# A nanobody against a HicB-like antitoxin

Our target is a bacterial protein with a HicB-like antitoxin domain, and the sequence we use may be only part of the whole protein. The site lies mostly along its strands and neighboring loops, where acidic side chains surround a more hydrophobic patch. Our binder is a nanobody of 116 residues.

The target: MYKDLYVFPAIFDYAEDGISVEFPDLPGCLTCGDNTEEALKNAKEALELHLYGMEKDNEPIPEPTPIDKIKIEPNQVLVLVEAWMPLVRSEMDNKAVKKTLTLPKWLNDLAEKKKINFSRVLQQALKEQLGIKEREI

The starting nanobody: EVQLVESGGGQVETGGSLRLSCQASGSISGIRFVAWFRQRPGKEREFVATIFSHNDRTTYGSSVKGRFTISRDNAKSTVYLQMNSLKPEDTAVYYCYAMSSGSESWGQGTQVTVSS

Backbone model:
């Protein structure tokens, strides 16, 4: 069972021309930034995408190493990075976009009386026009 | 943009060695790290090794630690993966990967096949 909240330590490795980021518990979860703010933003995104990929592939997500057990070198800093996975899953699985539309009044009134879900009808109609069926999904 | 070209793949017997090369060209001065990933048949890409540009610090995936060594030659703009004590489960397409500020690049891959 996958959790909703993860917190993993990241190693921020500072150099003259930028910052490299890795997660000791998640081999291959790597990123960088030109400054601390960018590196932190990128680390959050990298962690979120890495964990989402592991969830999709049904991979076990390891327990984070306690920060007092992680060894760092000079010019390195440990940073705790949080991932709130319900937001990530929502963004990746079925991102929604708000659209403002107009309809003839008679059609709108009838649809509202029947409590039709406009969003679902629109999505289905768009998929049909685009040819998106089982081969796309 | 950074372009990556892998070479050095091939077939080798169990217990043998190979050295992969990844030559970088283009906007190489901004590269923060170079990594190797591999994709075994029917599997997702998995992490193999990383070398960080500013201090040559290296990290390894658990399945290759102690057997594989990543290194680089800045004069040739080339990163190497020395693979020793090869096993049949090391058979994969090996991909070179580079990340710089605002961009990432993959090589096209080189096949490594380890026969029993």
């Amino acid at each position: 069972m996958y959790k909703d909240l993860y917190v993993f330590p990241a190693i921020f490795d500072y150099a003259e021309d930028g910052i490299s980021v890795e997660f000791p518990d998640l081999p291959g979860c790597l990123t960088c930034g030109d400054n601390t703010e960018e590196a932190l933003k990128n680390a959050k995104e990298a962690l979120e995408l890495h964990l989402y990929g592991m969830e999709k592939d049904n991979e076990p997500i390891p327990e984070p190493t306690p920060i007092d057990k992680i060894k760092i070198e000079p010019n390195q800093v440990l940073v705790l990075v949080e991932a709130w996975m319900p937001l990530v899953r929502s963004e990746m699985d079925n991102k929604a976009v708000k659209k403002t539309l107009t309809l003839p009044k008679w059609l709108n009134d009838l649809a509202e009386k029947k409590k039709i879900n406009f969003s679902r009808v629109l999505q289905q109609a768009l998929k049909e026009q685009l040819g998106i069926k089982e081969r796309e999904i | 943009e950074v372009q990556l070209v892998e070479s050095g793949g091939g077939q080798v017997e169990t217990g043998g060695s190979l050295r992969l090369s990844c030559q970088a060209s283009g906007s190489i001065s901004g590269i923060r790290f170079v990594a190797w990933f591999r994709q075994r048949p029917g599997k997702e890409r998995e992490f193999v090794a990383t070398i960080f540009s500013h201090n040559d610090r290296t990290t390894y995936g658990s399945s290759v630690k102690g057997r594989f060594t990543i290194s680089r030659d800045n004069a040739k703009s080339t990163v190497y993966l020395q693979m020793n004590s090869l096993k049949p489960e090391d058979t994969a397409v090996y991909y070179c990967y580079a990340m710089s500020s605002g961009s990432e690049s993959w090589g096209q891959g080189t096949q490594v096949t380890v026969s029993s």

Every structure here is computed, and every verdict on binding is a prediction from a modelled interface, not a measurement. Numbering runs sequentially along each chain, with no antibody scheme.

At the start, the binder's CDR1 puts Arg32 against the target's Asp17, Cys32 and Asp34, and Phe33 against Leu30 and Thr31. In CDR2, His54, Asn55 and Arg57 gather around the target's Asp13. In CDR3, Met99 rests on the target's Thr31 and Cys32, while Ser101 hydrogen-bonds to Asp34. Each design makes one or more swaps in the nanobody and is compared with the best so far, which we call the reference.

## CDR1 and CDR2 across the strands

We begin with Phe33→Trp, Thr50→Val and His54→Val. This design's predicted affinity is far lower than the reference's. In the reference, Phe33 and Thr50 both lie against the target's Leu30, and His54 hydrogen-bonds to Asp13 while resting on Ala15. The variant finds no reliable pose, so we have no new contacts to read. Tryptophan may be too bulky, and valine cannot make histidine's hydrogen bond, but we cannot separate the effects.

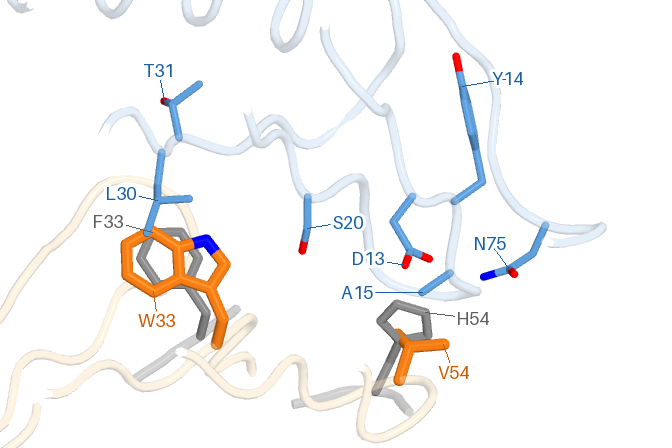
His54→Val and Phe33→Trp near the target's Asp13, Ala15, Leu30 and Thr31, with old side chains gray, new ones orange and target residues blue. Each close-up shows one of several predicted models, with close polar atoms joined by dashes; some don't hold up in repeat predictions, and the text doesn't count them.

Here we examine Phe33→Ile alone. Predicted binding is enhanced, and this design becomes the reference. The CDR1 ring lay on the target's Leu30 and Thr31; isoleucine keeps Leu30 and meets Ser20 instead of Thr31. A compact, branched side chain plausibly fits between these neighboring strands better than a flat ring does.

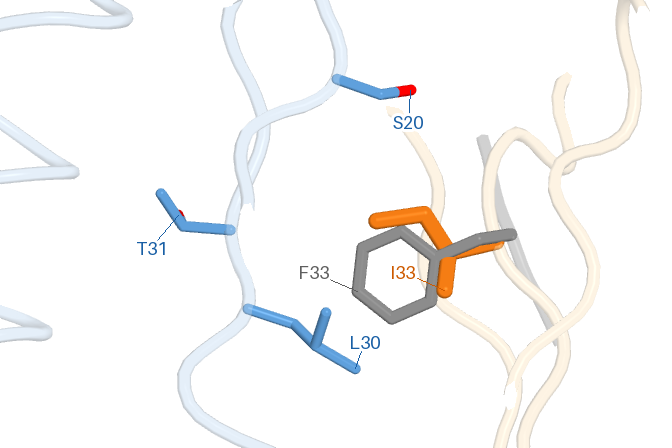
Phe33→Ile with the target's Ser20, Leu30 and Thr31.

Against this reference, Thr50→Asp is predicted to make a much poorer binder, and we keep threonine. The CDR2 aspartate still touches the target's Leu30, but brings a negative charge close to Glu22. Repulsion is a possible cost in this setting, and new contacts elsewhere, including a hydrogen bond from the binder's Thr59 to Glu22, do not rescue the design.

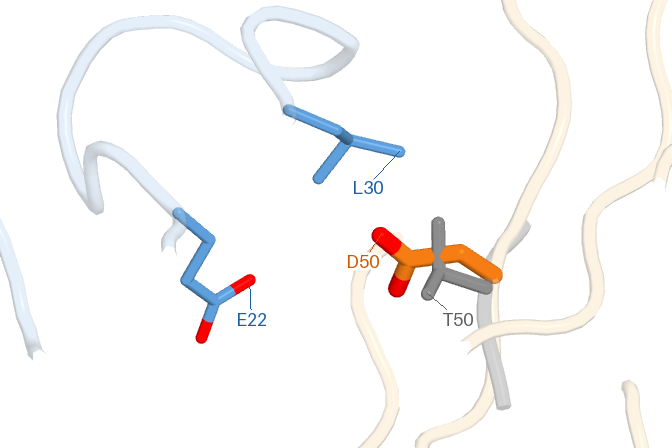
Thr50→Asp beside the target's Glu22 and Leu30.

## Around the target's Asp13 and Asp34

With His54→Arg in CDR2 and Ser101→Lys and Ser103→Gly in CDR3, predicted binding falls sharply. Positive charges might seem natural partners for the target's Asp13 and Asp34, yet no convincing complex emerges. His54 and Ser101 already hydrogen-bond to those aspartates, and longer side chains may overshoot them. Ser103 has no steady contact to lose.

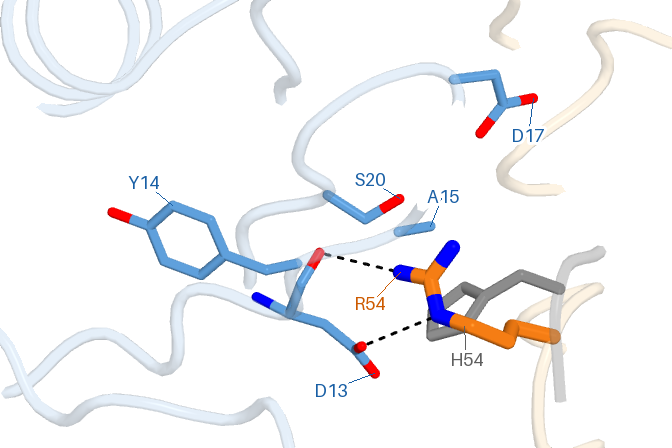
His54→Arg near the target's Asp13, Tyr14, Ala15 and Asp17.

When His54→Tyr, Thr59→Asn and Ser100→Asn enter the reference, modelled binding declines steeply. Again the placement is uncertain. The binder's Thr59 only grazes the target's Glu22, and Ser100 only grazes Cys32. That makes losing the histidine at Asp13 the natural suspect, although this design does not isolate it.

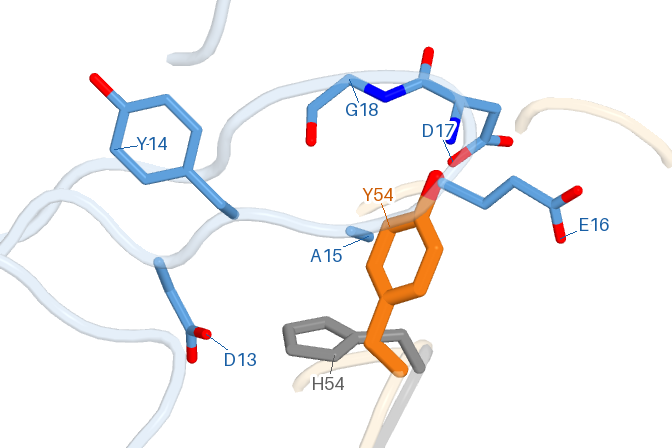
His54→Tyr, laid onto the earlier design's pose, near the target's Asp13, Tyr14, Ala15 and Glu16.

In models of the complex, the design with Met99→Leu and Ser101→His binds much less favorably than the reference. Leucine keeps methionine's contacts with the target's Thr31 and Cys32 and adds Leu30. Histidine keeps the hydrogen bond to Asp34, lies against that residue and also bonds to Glu38. These CDR3 contacts look richer, so they do not explain the loss.

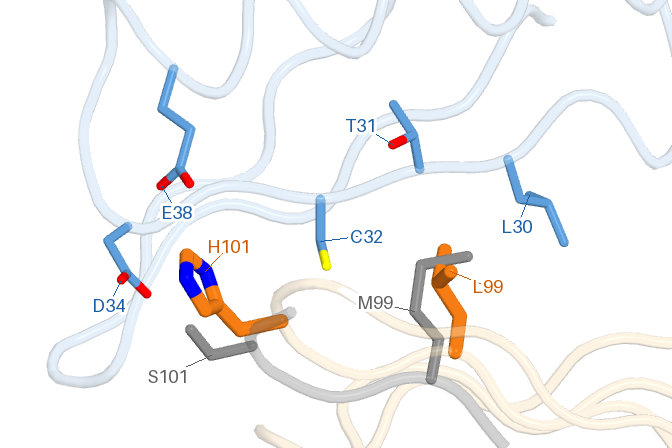
Met99→Leu and Ser101→His with the target's Leu30, Thr31, Cys32, Asp34 and Glu38.

Now take His54→Arg by itself. Its computed affinity is far lower than the reference's, with no dependable pose. This time we can assign the loss to one swap. Histidine offers a short, polar ring that both bonds to the target's Asp13 and covers Ala15. Valine, tyrosine and arginine each lack that combination of size and chemistry, which could account for all their results.

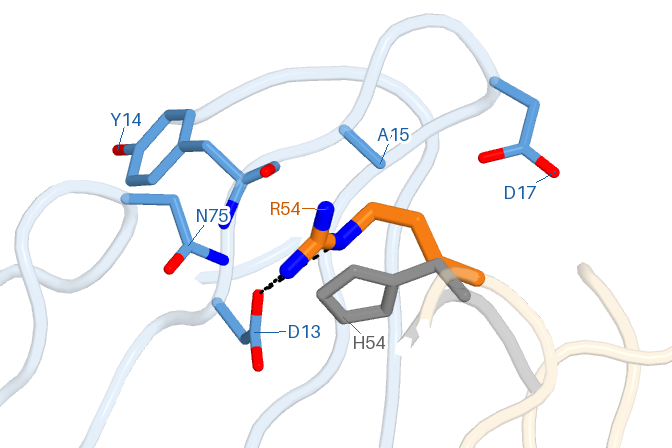
His54→Arg alone, near the target's Asp13, Ala15, Asp17 and Asn75.

Next we examine Arg32→Leu with Met99→Ser. Predicted binding is greatly diminished, and the nanobody has no well-defined position. In the reference, Arg32 forms a salt bridge with the target's Asp34, hydrogen-bonds to the backbone of Asp17 and Gly33, and lies along Cys32. Leucine can supply none of those polar interactions. Serine also removes most of the side chain that covers Thr31 and Cys32, so either swap could contribute.

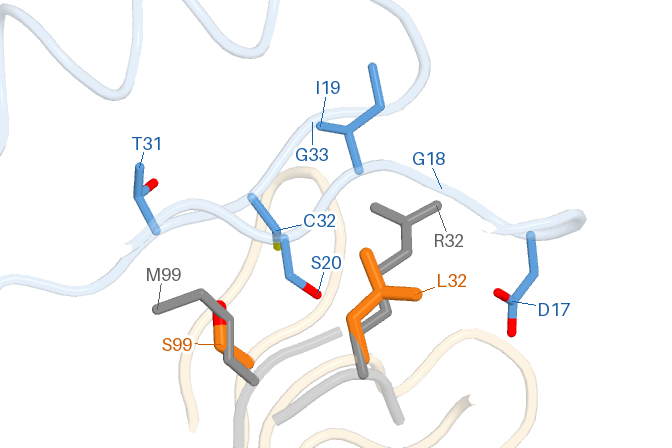
Arg32→Leu and Met99→Ser near the target's Asp17, Thr31, Cys32 and Gly33.

Against the reference, Arg32→Thr, Ile33→Val and Ser100→Ile are expected to leave a far poorer binder. We get no trustworthy pose. Threonine lacks arginine's reach and charge, valine offers less surface to the target's Ser20 and Leu30, and isoleucine adds bulk where serine just brushes Cys32. Any of these might matter.

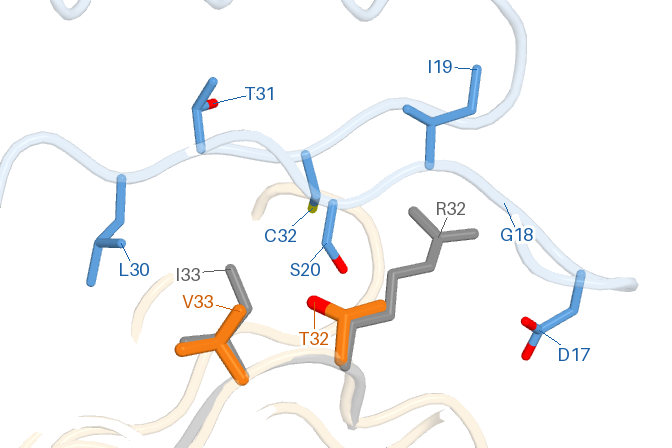
Arg32→Thr and Ile33→Val, laid onto the earlier design's pose, near the target's Asp17, Ser20, Leu30 and Cys32.

## CDR3 and the strand from Leu30 to Cys32

With Met99→Ala in place, predicted binding stays about level, and the reference is unchanged. Methionine covered the target's Thr31 and Cys32, whereas alanine hardly reaches Cys32. The binder's Ile33 now picks up Thr31 and its Arg32 meets Gly18, although hydrogen bonds to Gly33 and from the binder's Asn55 to Asp13 disappear. Methionine therefore seems dispensable, which shifts suspicion in the earlier Arg32→Leu design toward the lost arginine.

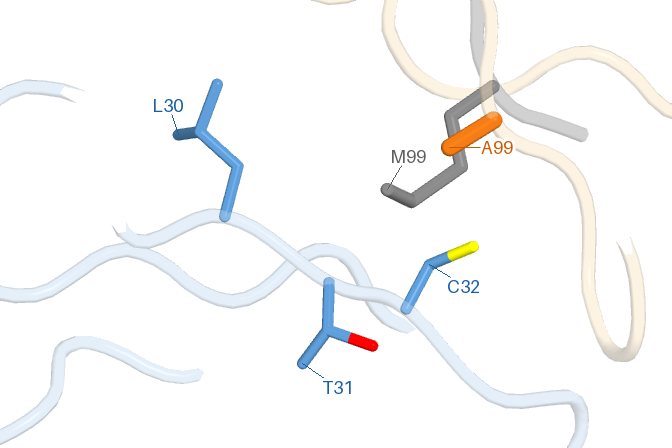
Met99→Ala with the target's Leu30, Thr31 and Cys32.

When we introduce Arg32→Ala, Ser100→Gln and Ser101→Asp, computed binding declines heavily, and the complex cannot be placed with confidence. The target's Asp34 loses its arginine partner and is offered another negative charge in place of Ser101. That is a plausible mismatch. Every design lacking Arg32 has fared badly, though always with other swaps present.

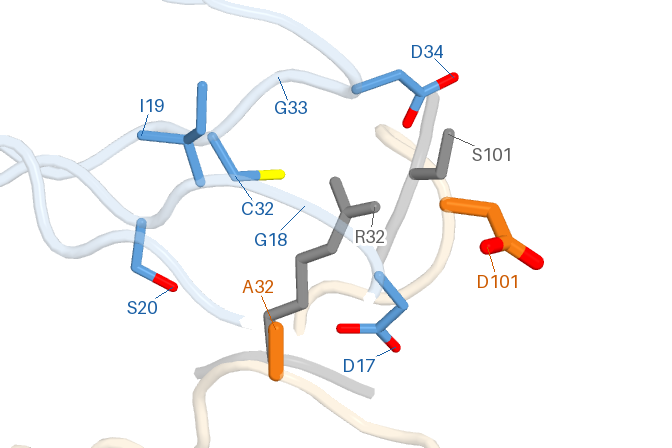
Arg32→Ala and Ser101→Asp, laid onto the earlier design's pose, near the target's Asp17, Cys32, Gly33 and Asp34.

In the modelled complex, the design with Tyr97→Trp and Met99→Ala binds more favorably than the reference, and both swaps carry forward. Tyrosine made no lasting contact, but the larger tryptophan reaches the target's Leu30. Alanine again only skims Cys32. The binder's Arg32 gains a salt bridge to Asp17, while its Ser101 lets go of Asp34. Since Met99→Ala alone was about neutral, the gain points to tryptophan covering the hydrophobic leucine. Whether it needs the room alanine leaves is untested.

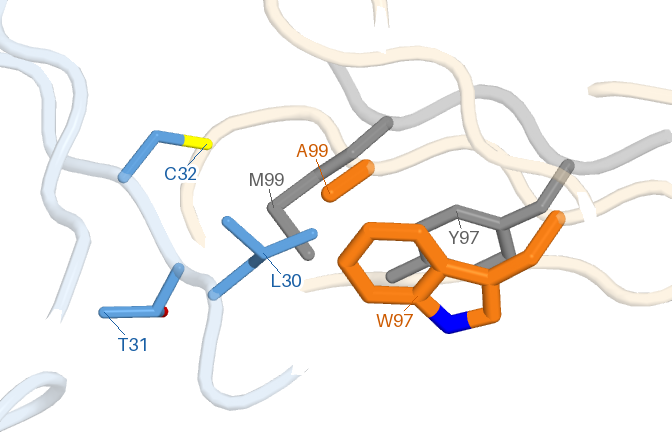
Met99→Ala and Tyr97→Trp with the target's Leu30, Thr31 and Cys32.

## CDR2 and the surroundings of Leu30

Now we combine Thr50→Asp, Ser53→Ile and Ser103→Gly. Predicted affinity is higher than the reference's, so this design takes over. Threonine had only a light touch on the target's Leu30 by this stage; aspartate sits against it, again close to the like charge of Glu22. The binder's Thr59 bonds to Glu22 and its Ser101 regains Asp34, while Arg57 loses its salt bridge to Asp13. Positions 53 and 103 make no steady contact before or after.

Remember that Thr50→Asp alone was strongly unfavorable earlier, with much the same local contacts. Those contacts do not explain the reversal. The effect presumably depends on the other swaps, new or inherited, and none can take sole credit.

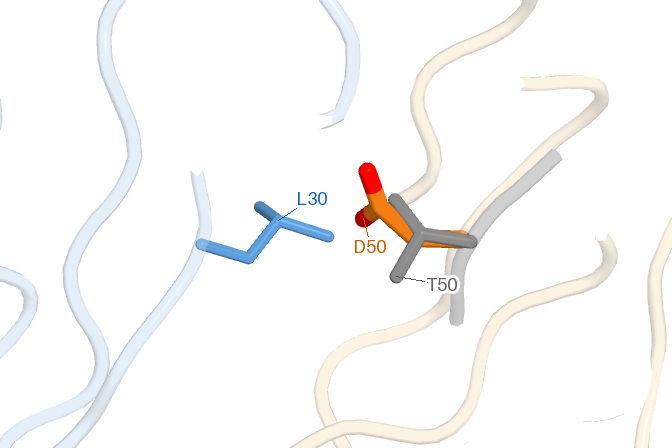
Thr50→Asp beside the target's Leu30.

Here we examine Asn55→Tyr in CDR2. Predicted binding is severely diminished, with no credible pose. Asparagine only brushes the target's Asp13 and Asn75, so little direct contact is at stake. A large ring may crowd this edge, or the loop may depend on asparagine for its shape.

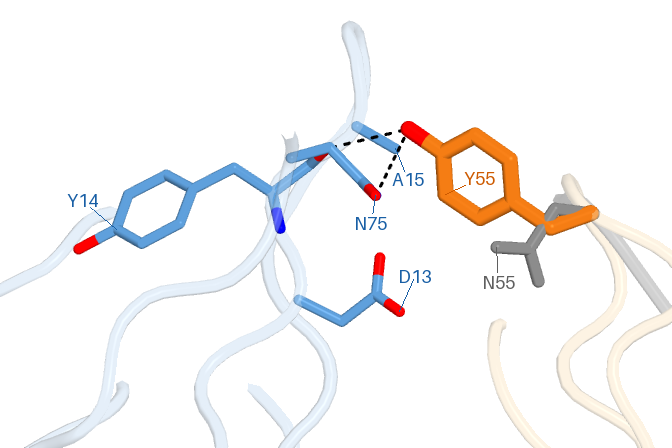
Asn55→Tyr near the target's Asp13, Tyr14, Ala15 and Asn75.

Against the same reference, Asn55→Ala is predicted to give a poorer binder, though less drastically. Alanine retains a faint contact with the target's Asp13. The binder's His54 loses its hydrogen bond to Asp13 and Ser101 its bond to Asp34, while new bonds form to Gln76 and the Gly33 backbone. Since both larger and smaller replacements lose ground, asparagine may help position its neighbor His54. We keep it.

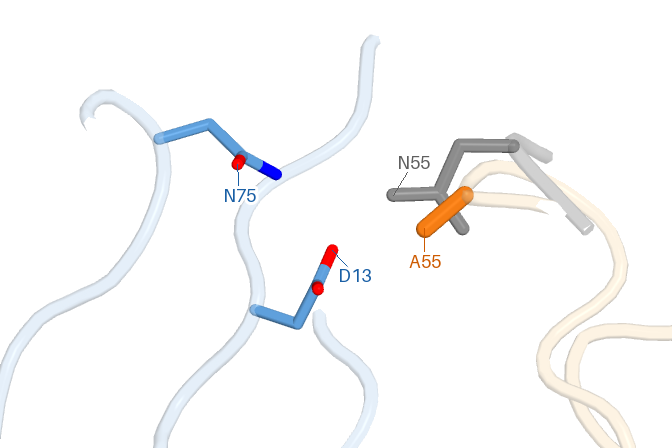
Asn55→Ala with the target's Asp13 and Asn75.

With Gly30→Arg, Ile33→Phe and Trp97→Tyr in place, predicted binding falls a long way, and the pose is unresolved. The binder's Gly30 had no steady contact. The other swaps undo earlier gains at the target's Leu30, which fits the loss, although arginine could also disturb CDR1.

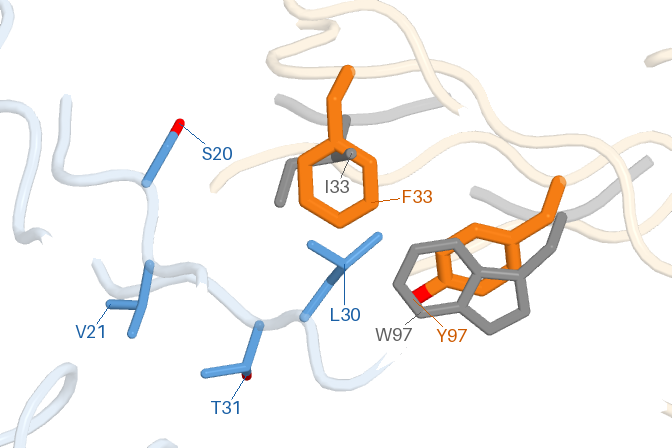
Ile33→Phe and Trp97→Tyr near the target's Ser20, Val21, Leu30 and Thr31.

## What this target wants

The best design carries Phe33→Ile, Thr50→Asp, Ser53→Ile, Tyr97→Trp, Met99→Ala and Ser103→Gly. It is predicted to bind far better than the start, with a confidently modelled interface.

Its sequence: EVQLVESGGGQVETGGSLRLSCQASGSISGIRIVAWFRQRPGKEREFVADIFIHNDRTTYGSSVKGRFTISRDNAKSTVYLQMNSLKPEDTAVYYCWAASSGGESWGQGTQVTVSS

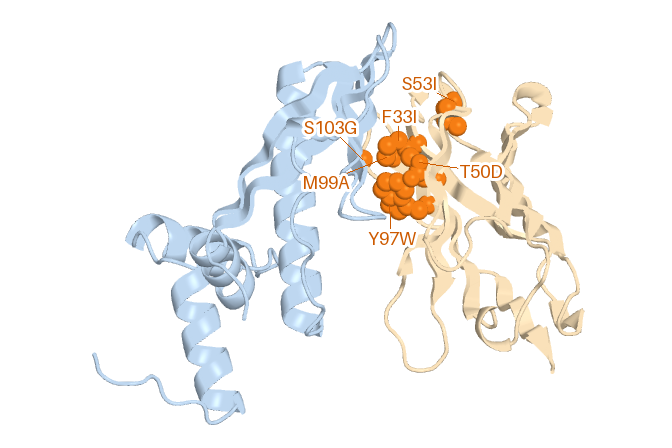
The whole final complex, with the target pale blue, the binder pale orange and side chains that differ from the start as orange spheres.

The predictions favor fitted hydrophobic cover over the target's Leu30, from a branched isoleucine at binder position 33 and a broad tryptophan at 97. Position 99 can be small. Alongside, the binder's Phe52 lies across the target's Asp13, Ser20 and Glu22, and framework Phe37 and Phe47 cover the loop at Gly28, though none of these phenylalanines was varied.

At the acidic edges, the predictions favor keeping the binder's existing partners: Arg32 for the target's Asp17 backbone and Asp34, Ser101 for Asp34, and His54, with Asn55 beside it, for Asp13. The binder's Arg57 and Thr59 pair with Glu22. Asp50 belongs to the best combination but is no general recommendation.

They argue against aromatic rings at 33, replacing His54 or Asn55, and probably removing Arg32 or enlarging Ser101. Above all, they caution against assuming that an added positive charge or an extra contact will suit this acidic surface.